Designing a helical minibinder against a YdcH family protein

An arginine set midway along a helical run of lysines and arginines is the most distinctive residue of the site considered here. The target is a YdcH family protein from Roseobacteraceae, possibly a single domain of it.

Target sequence: MTTMPARLRTGLPSKVAQLRRRRQQLAEQINTELRRPAPCGVALKRLKRQRLRLKDQIAYYSALLANSERSRKPVSAS

The binder has 71 residues and two main helices.

Starting sequence: DELSDEEKEIRDKIDNLADEILNIADEEIDILEKMMKAVKGNPELSKKVSKLKSIAEEADNVASSIQRALL

Co-folded model of the target and the binder:
Amino acid sequence: MTTMPARLRTGLPSKVAQLRRRRQQLAEQINTELRRPAPCGVALKRLKRQRLRLKDQIAYYSALLANSERSRKPVSAS
Amino acid sequence: DELSDEEKEIRDKIDNLADEILNIADEEIDILEKMMKAVKGNPELSKKVSKLKSIAEEADNVASSIQRALL
Repeated sequence: MTTMPARLRTGLPSKVAQLRRRRQQLAEQINTELRRPAPCGVALKRLKRQRLRLKDQIAYYSALLANSERSRKPVSAS
Repeated sequence: DELSDEEKEIRDKIDNLADEILNIADEEIDILEKMMKAVKGNPELSKKVSKLKSIAEEADNVASSIQRALL
């Protein structure tokens, strides 16, 4: 059974926003590689795996945020 | 199991389509989050925008599940 620190819960919206900005950056890198005359398959696969890992992080923190809203919404900054 | 050349090509096309769906859903989520801020004074519109965001997130989850199975 894993216990979540209170400080992590108060920072969840900011963390999710940060991860989504990184996801946009990866999408741009994938698009840049796809526009090459001969896209590198190894590079694309690497970028897409990074995107999947980042998506897992976003899903994890988004679920924590949703669960926190069902219990209560702490306003503590620390 | 070894895939034929045709099966590998189809797999790559499905992976690319899943990636396009992910990009579209992410753009929709970004736009809808900006709309949430713009419509915060209208509870009915805020509810509809929030529902649209939930739908985009579901599409994103399905596409990522497909891509995970392929990678």

Nothing here has been measured, and all structures and effects on binding are a model's predictions. Each step edits the parent sequence, meaning the best design so far, and is judged against it.

Step 1. D19E lengthens an acidic side chain on binder helix 1, and Q67K adds a positive charge on helix 2. Neither original residue has assignable contacts, because the starting design cannot be placed reliably on the target. The predicted verdict on the pair is reduced binding. The placement remains uncertain, so contacts offer no explanation, and neither edit can be blamed alone. Both are dropped.

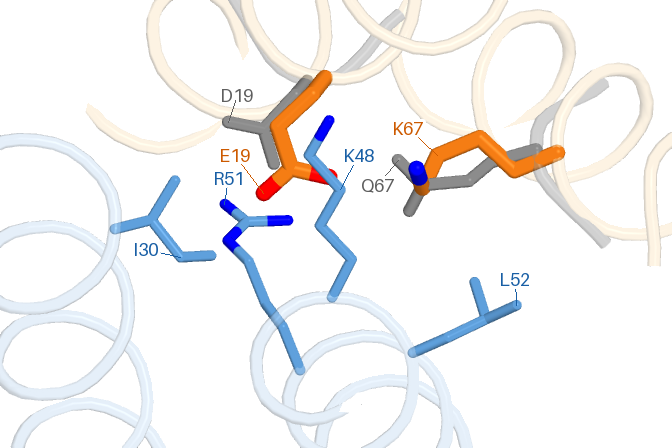
D19E and Q67K, with old side chains in gray, new ones in orange, and target Ile30, Lys48, Arg51 and Leu52 in blue. The close-ups each come from a single predicted structure, whose polar contacts are dashed; some don't hold up in repeat predictions, and the text doesn't count them.

Step 2. D19N turns binder Asp19, still without a defined partner, into a neutral amide. The edit is expected to improve binding. The binder now takes up a definite position, with Asn19 hydrogen-bonded to target Arg51. An amide can both donate and accept hydrogen bonds, which may suit this spot better than a carboxylate does. D19N is carried forward.

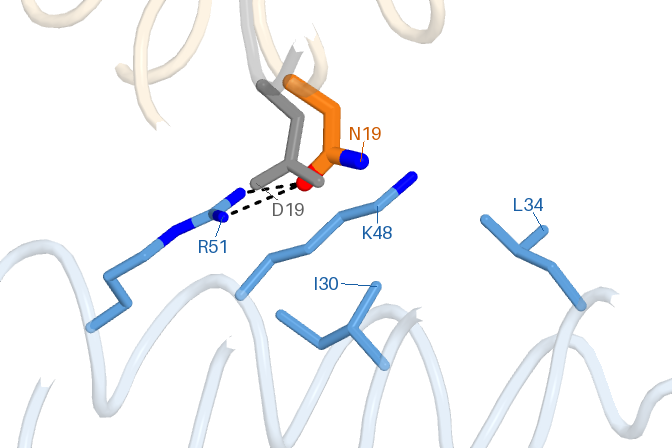
D19N beside target Ile30, Leu34, Lys48 and Arg51.

Step 3. D15Y replaces Asp15 of binder helix 1, which forms a salt bridge with target Lys48. With this edit, the binder is predicted to grip the target far more loosely than the parent sequence does. The complex no longer has a dependable arrangement, suggesting that the charge pair helps to position the helix, or that the ring is hard to accommodate. Asp15 stays.

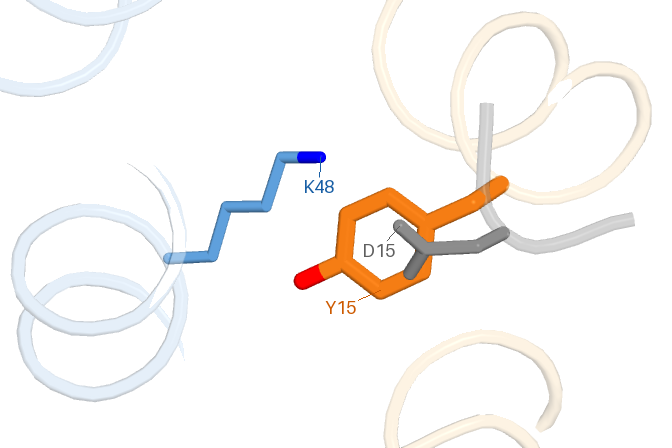
D15Y beside target Lys48.

Step 4. N61D puts a negative charge on binder helix 2, where Asn61 hydrogen-bonds to target Lys55. The computed verdict is improved binding. Asp61 meets the same lysine through a salt bridge, probably adding electrostatic attraction with almost no change of shape. The edit joins the parent sequence.

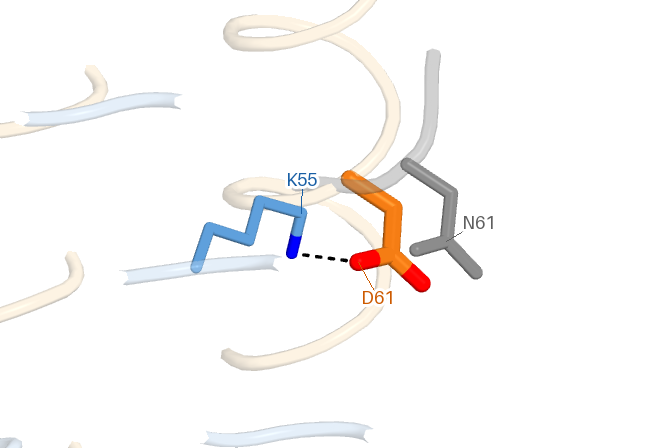
N61D beside target Lys55.

Step 5. N19P places proline in binder helix 1, where Asn19 now hydrogen-bonds to target Asn31 and Arg51. The edit is expected to weaken binding greatly. Pro19 rests against target Ile30 and bonds to Arg51 through its backbone. Binder Asp15 and Leu22 gain backbone hydrogen bonds to target Lys48 and Arg51 respectively, and binder Asp26 packs against target Arg23, but binder Gln67 loses its bond to Arg51. The gains apparently cannot replace the amide, and proline may also distort the helix. Asn19 is retained.

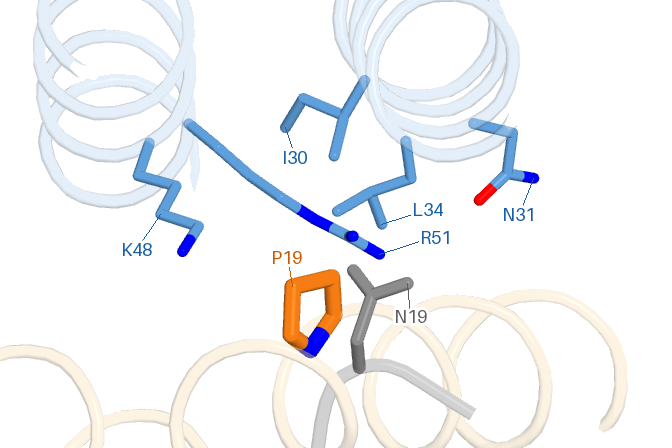
N19P among target Ile30, Asn31, Leu34, Lys48 and Arg51.

Step 6. K48L changes the binder's own Lys48, a helix 2 residue with no lasting contact to the target. Once the edit is made, the modelled binder holds the target more tightly than the parent sequence does. Leu48 has no regular partner on the target either, so contacts do not explain the gain. Removing a positive charge may ease the approach to a basic surface. K48L is kept.

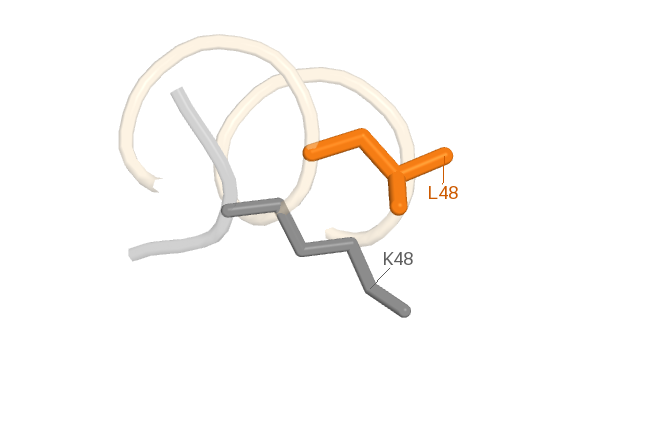
K48L on the binder, with no target residue near enough to draw.

Step 7. L52M substitutes methionine for binder Leu52, another helix 2 residue that makes no persistent target contact. The predicted verdict is essentially unchanged binding. Met52 likewise stays out of the interface, where a conservative hydrophobic exchange presumably matters little. The parent sequence keeps its leucine.

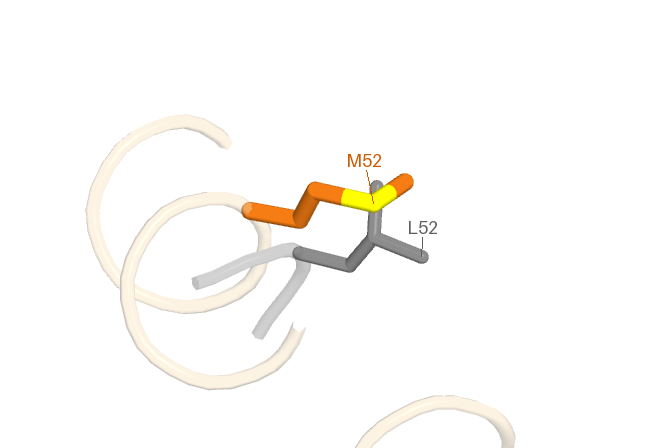
L52M on the binder, with no target residue in drawing range.

Step 8. N19A removes the amide of binder Asn19, the hydrogen-bonding partner of target Asn31 and Arg51. The edit is expected to weaken binding sharply. Ala19 and binder Asp15 pack against target Lys48, while binder Asn16 picks up contacts with target Leu34 and Lys48. On helix 2, however, Asp60 loses its salt bridge to target Arg23 and Gln67 its hydrogen bond to target Arg51. Since alanine favors helices, the missing amide is the likeliest cause shared with proline. The edit is discarded.

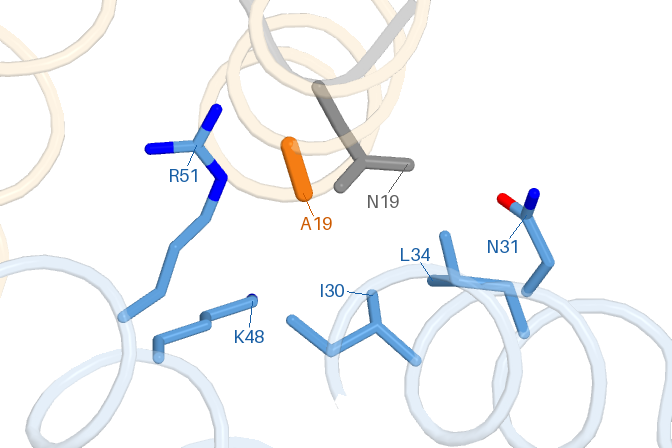
N19A among target Ile30, Asn31, Leu34, Lys48 and Arg51.

Step 9. R68Y replaces Arg68 of binder helix 2, which lies against target Leu52 and forms a salt bridge with target Asp56. The predicted grip is much looser than that of the parent sequence. Tyr68 only grazes the leucine. Binder Gln67 shifts from target Arg51 to Leu52, and binder Asn23 gains a hydrogen bond to Arg51. Arginine seems to do two jobs here, packing with its stem and pairing with its charged tip, and tyrosine does neither well. Arg68 stays.

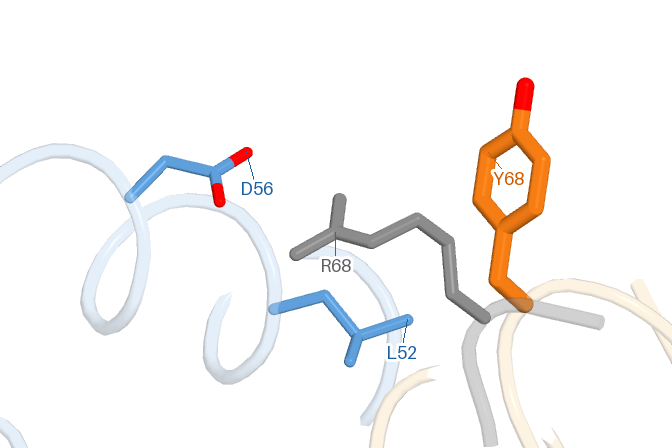
R68Y beside target Leu52 and Asp56.

Step 10. L22W enlarges Leu22 of binder helix 1, which packs against target Arg51. The computed verdict is greatly reduced binding. Trp22 meets the same arginine, so the contacts alone do not account for the loss. The indole may simply be too bulky for the space between the helices. Leu22 is retained.

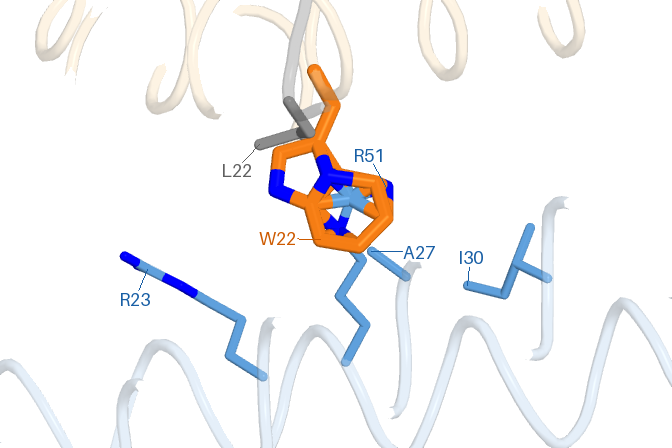
L22W among target Arg23, Ala27, Ile30 and Arg51.

Step 11. N23Q adds a methylene to Asn23 of binder helix 1, which hydrogen-bonds to target Asn31. The edit is expected to weaken binding. Gln23 preserves that bond, leaving the cause unclear, although a longer, more flexible side chain may cost more to hold in place. The parent sequence is unchanged.

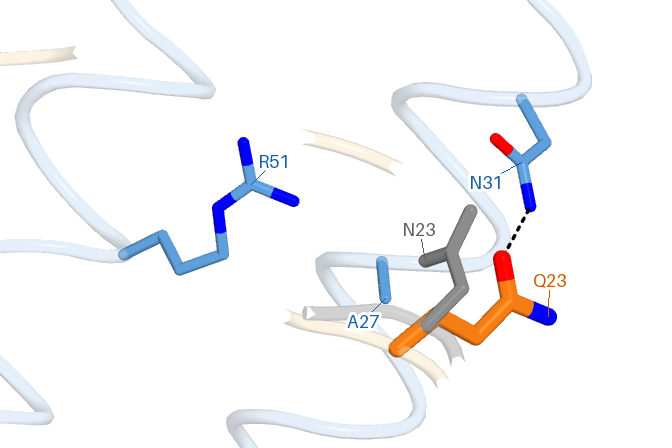
N23Q beside target Ala27, Asn31 and Arg51.

Step 12. I29L moves the branch point of Ile29, a residue of binder helix 1 that brushes target Arg20. After the edit, the binder is predicted to hold the target about as tightly as the parent sequence does. Leu29 has no consistent target contact, which suggests that the light touch contributes little at this stage. Ile29 remains.

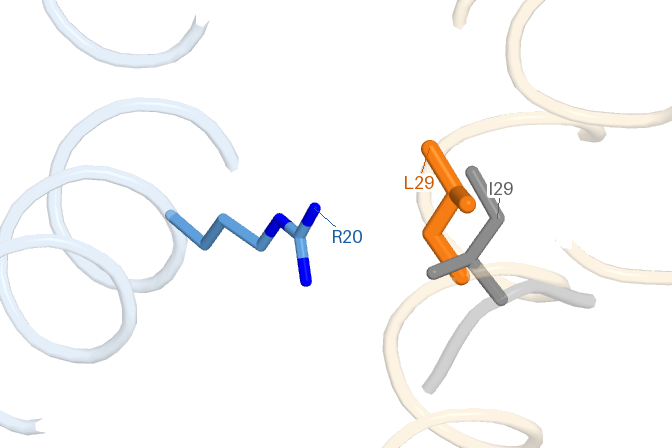
I29L beside target Arg20.

Step 13. D26G and D30I together remove two acids from binder helix 1. Asp26 forms a salt bridge with target Arg23 and packs against target Gln24, which Asp30 only just reaches. The predicted verdict on the pair is improved binding. Gly26 merely skims Arg23 and Gln24, whereas binder Ile30 packs against target Arg20 and Gln24. The backbone of binder Leu22 gains a hydrogen bond to Arg23, and binder Gln67 settles against target Leu52. Glycine may make room for Arg23 while isoleucine covers the stems of long polar side chains, but their contributions cannot be separated. Both edits are carried forward.

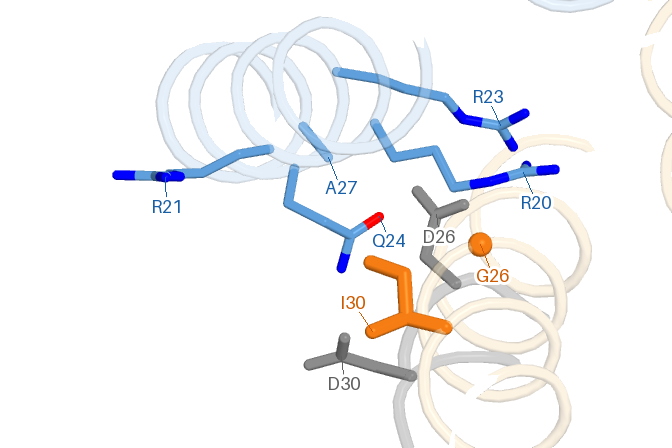
D26G and D30I among target Arg20, Arg21, Arg23, Gln24 and Ala27.

Step 14. D15E and D61E lengthen an aspartate on each binder helix, salt-bridged to target Lys48 and Lys55 respectively. Together they are expected to weaken binding. Both bridges survive, but binder Leu71 loses its packing against target Lys45 and Arg49. The extra length may displace the binder a little, though which edit is responsible is unresolved. Neither is kept.

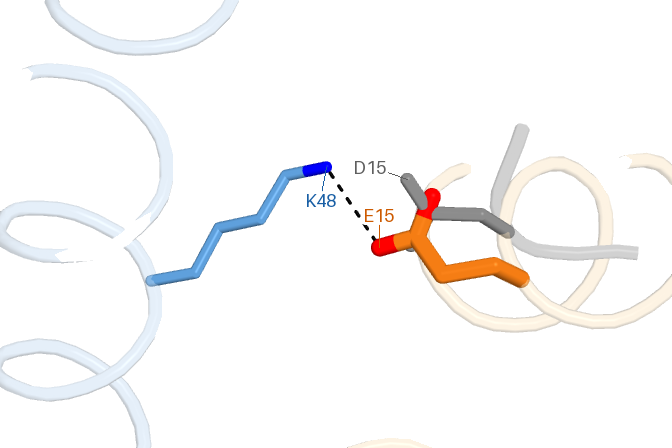
D15E beside target Lys48.

Step 15. L22Y puts tyrosine in place of binder Leu22, which packs against target Arg51 and now bonds to target Arg23 through its backbone. The modelled grip becomes far looser than that of the parent sequence. Tyr22 keeps both contacts and adds packing against Arg23, while binder Asp60 gains packing against target Lys55. These contacts do not explain the decline, but the similar result with tryptophan suggests that large rings fit poorly here. Leu22 stays.

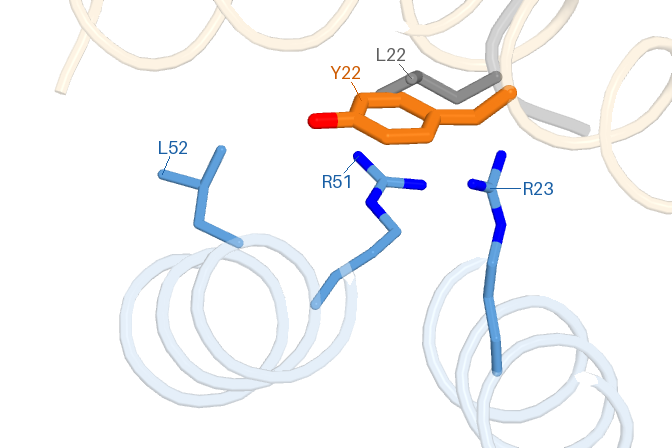
L22Y beside target Arg23, Arg51 and Leu52.

Step 16. D60E extends Asp60 of binder helix 2, which forms salt bridges with both target Arg23 and Lys55. The computed verdict is a large reduction in binding. Glu60 still pairs with Arg23 but only packs against Lys55, and binder Gln67 loses its packing against target Leu52. The shorter acid probably places its charge where both target helices can share it. Asp60 is retained.

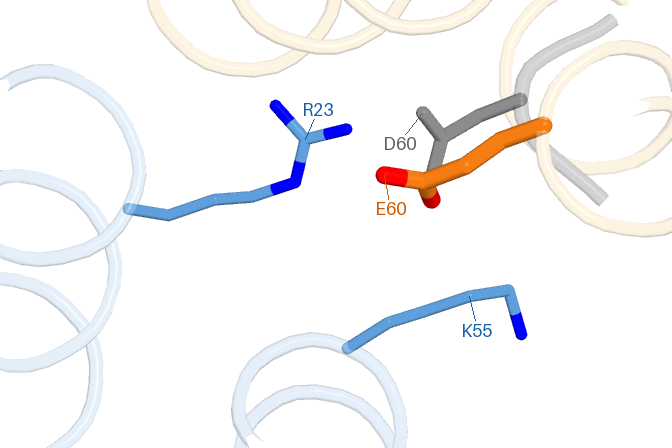
D60E beside target Arg23 and Lys55.

Step 17. N42D introduces an acid at Asn42, a binder loop residue with no sustained target contact. The edit is expected to leave binding about as it is. Asp42 finds no partner on the target either, suggesting that extra negative charge is not in itself enough. The edit is not adopted.

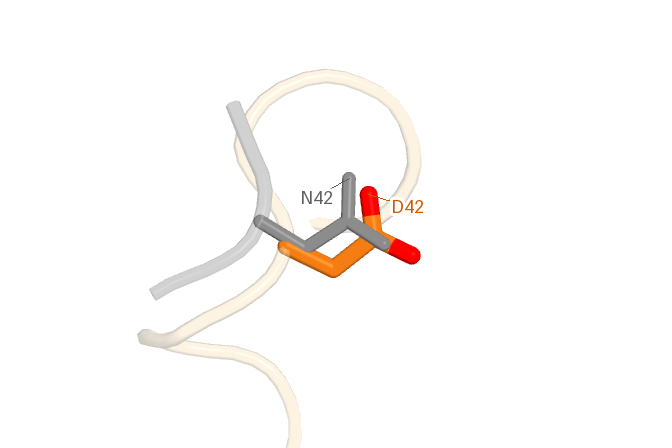
N42D on the binder, with no target residue close enough to show.

Step 18. L71N makes the binder's terminal residue polar. Leu71, just beyond helix 2, packs against target Lys45, Lys48 and Arg49, and its backbone hydrogen-bonds to Arg49. With the edit, the binder is predicted to grip more loosely than the parent sequence does. Asn71 makes only glancing contact with Lys45 and Arg49, and binder Gln67 loses its packing against target Leu52, although binder Glu27 gains a hydrogen bond to target Gln24. Leucine probably covers the aliphatic stems of these basic residues better than a small amide can, and it is kept.

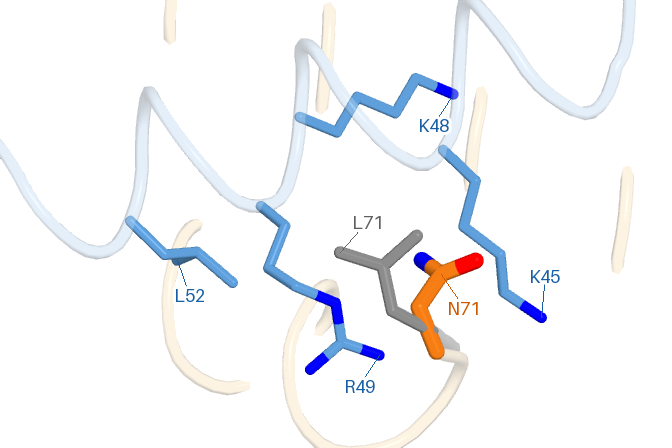
L71N among target Lys45, Lys48, Arg49 and Leu52.

The best design overall is the parent sequence established in step 13. It carries D19N, D26G, D30I, K48L and N61D, has a confidently modelled interface, and is predicted to bind far better than the starting design.

Final sequence: DELSDEEKEIRDKIDNLANEILNIAGEEIIILEKMMKAVKGNPELSKLVSKLKSIAEEADDVASSIQRALL

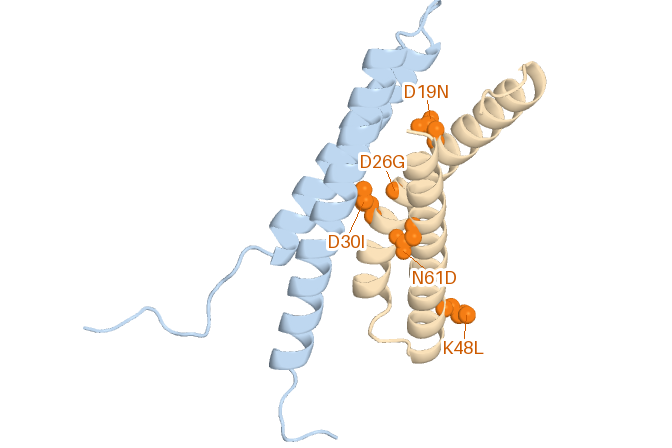
The whole final complex, with the target in pale blue, the binder in pale orange, and side chains that differ from the start as orange spheres.

Against this strongly basic surface, the predictions favor short, precisely placed acids: binder Asp15 for target Lys48, Asp60 for target Arg23 and Lys55, and Asp61 for Lys55. Binder Glu33 also pairs with target Arg20, though no step tests it. Opposite the target's Asp56 and Leu52 the preferred charge reverses, and binder Arg68 serves both. Around target Asn31 and Arg51 the predictions favor short neutral amides, binder Asn19 and Asn23, with Gln67 reaching Arg51 from the other helix.

The favored packing is largely aliphatic and rests on the stems of the target's long side chains. Binder Leu22 lies against target Arg51, and Leu71 against target Lys45, Lys48 and Arg49. Binder Ile30, tested only alongside Gly26, meets target Arg20 and Gln24, while binder Ile29 and Ser64 add contacts with target Arg20 and Lys55 respectively. Away from the interface, leucine is preferred to lysine at binder position 48.

The predictions argue against tyrosine at binder position 15 or 68, large rings at 22, loss of the amide at 19, a longer side chain at 23 or 60, glutamates at 15 and 61 together, and asparagine at 71. Several of these edits keep the original partner and still weaken predicted binding, so the length and shape of a side chain deserve as much attention as its charge.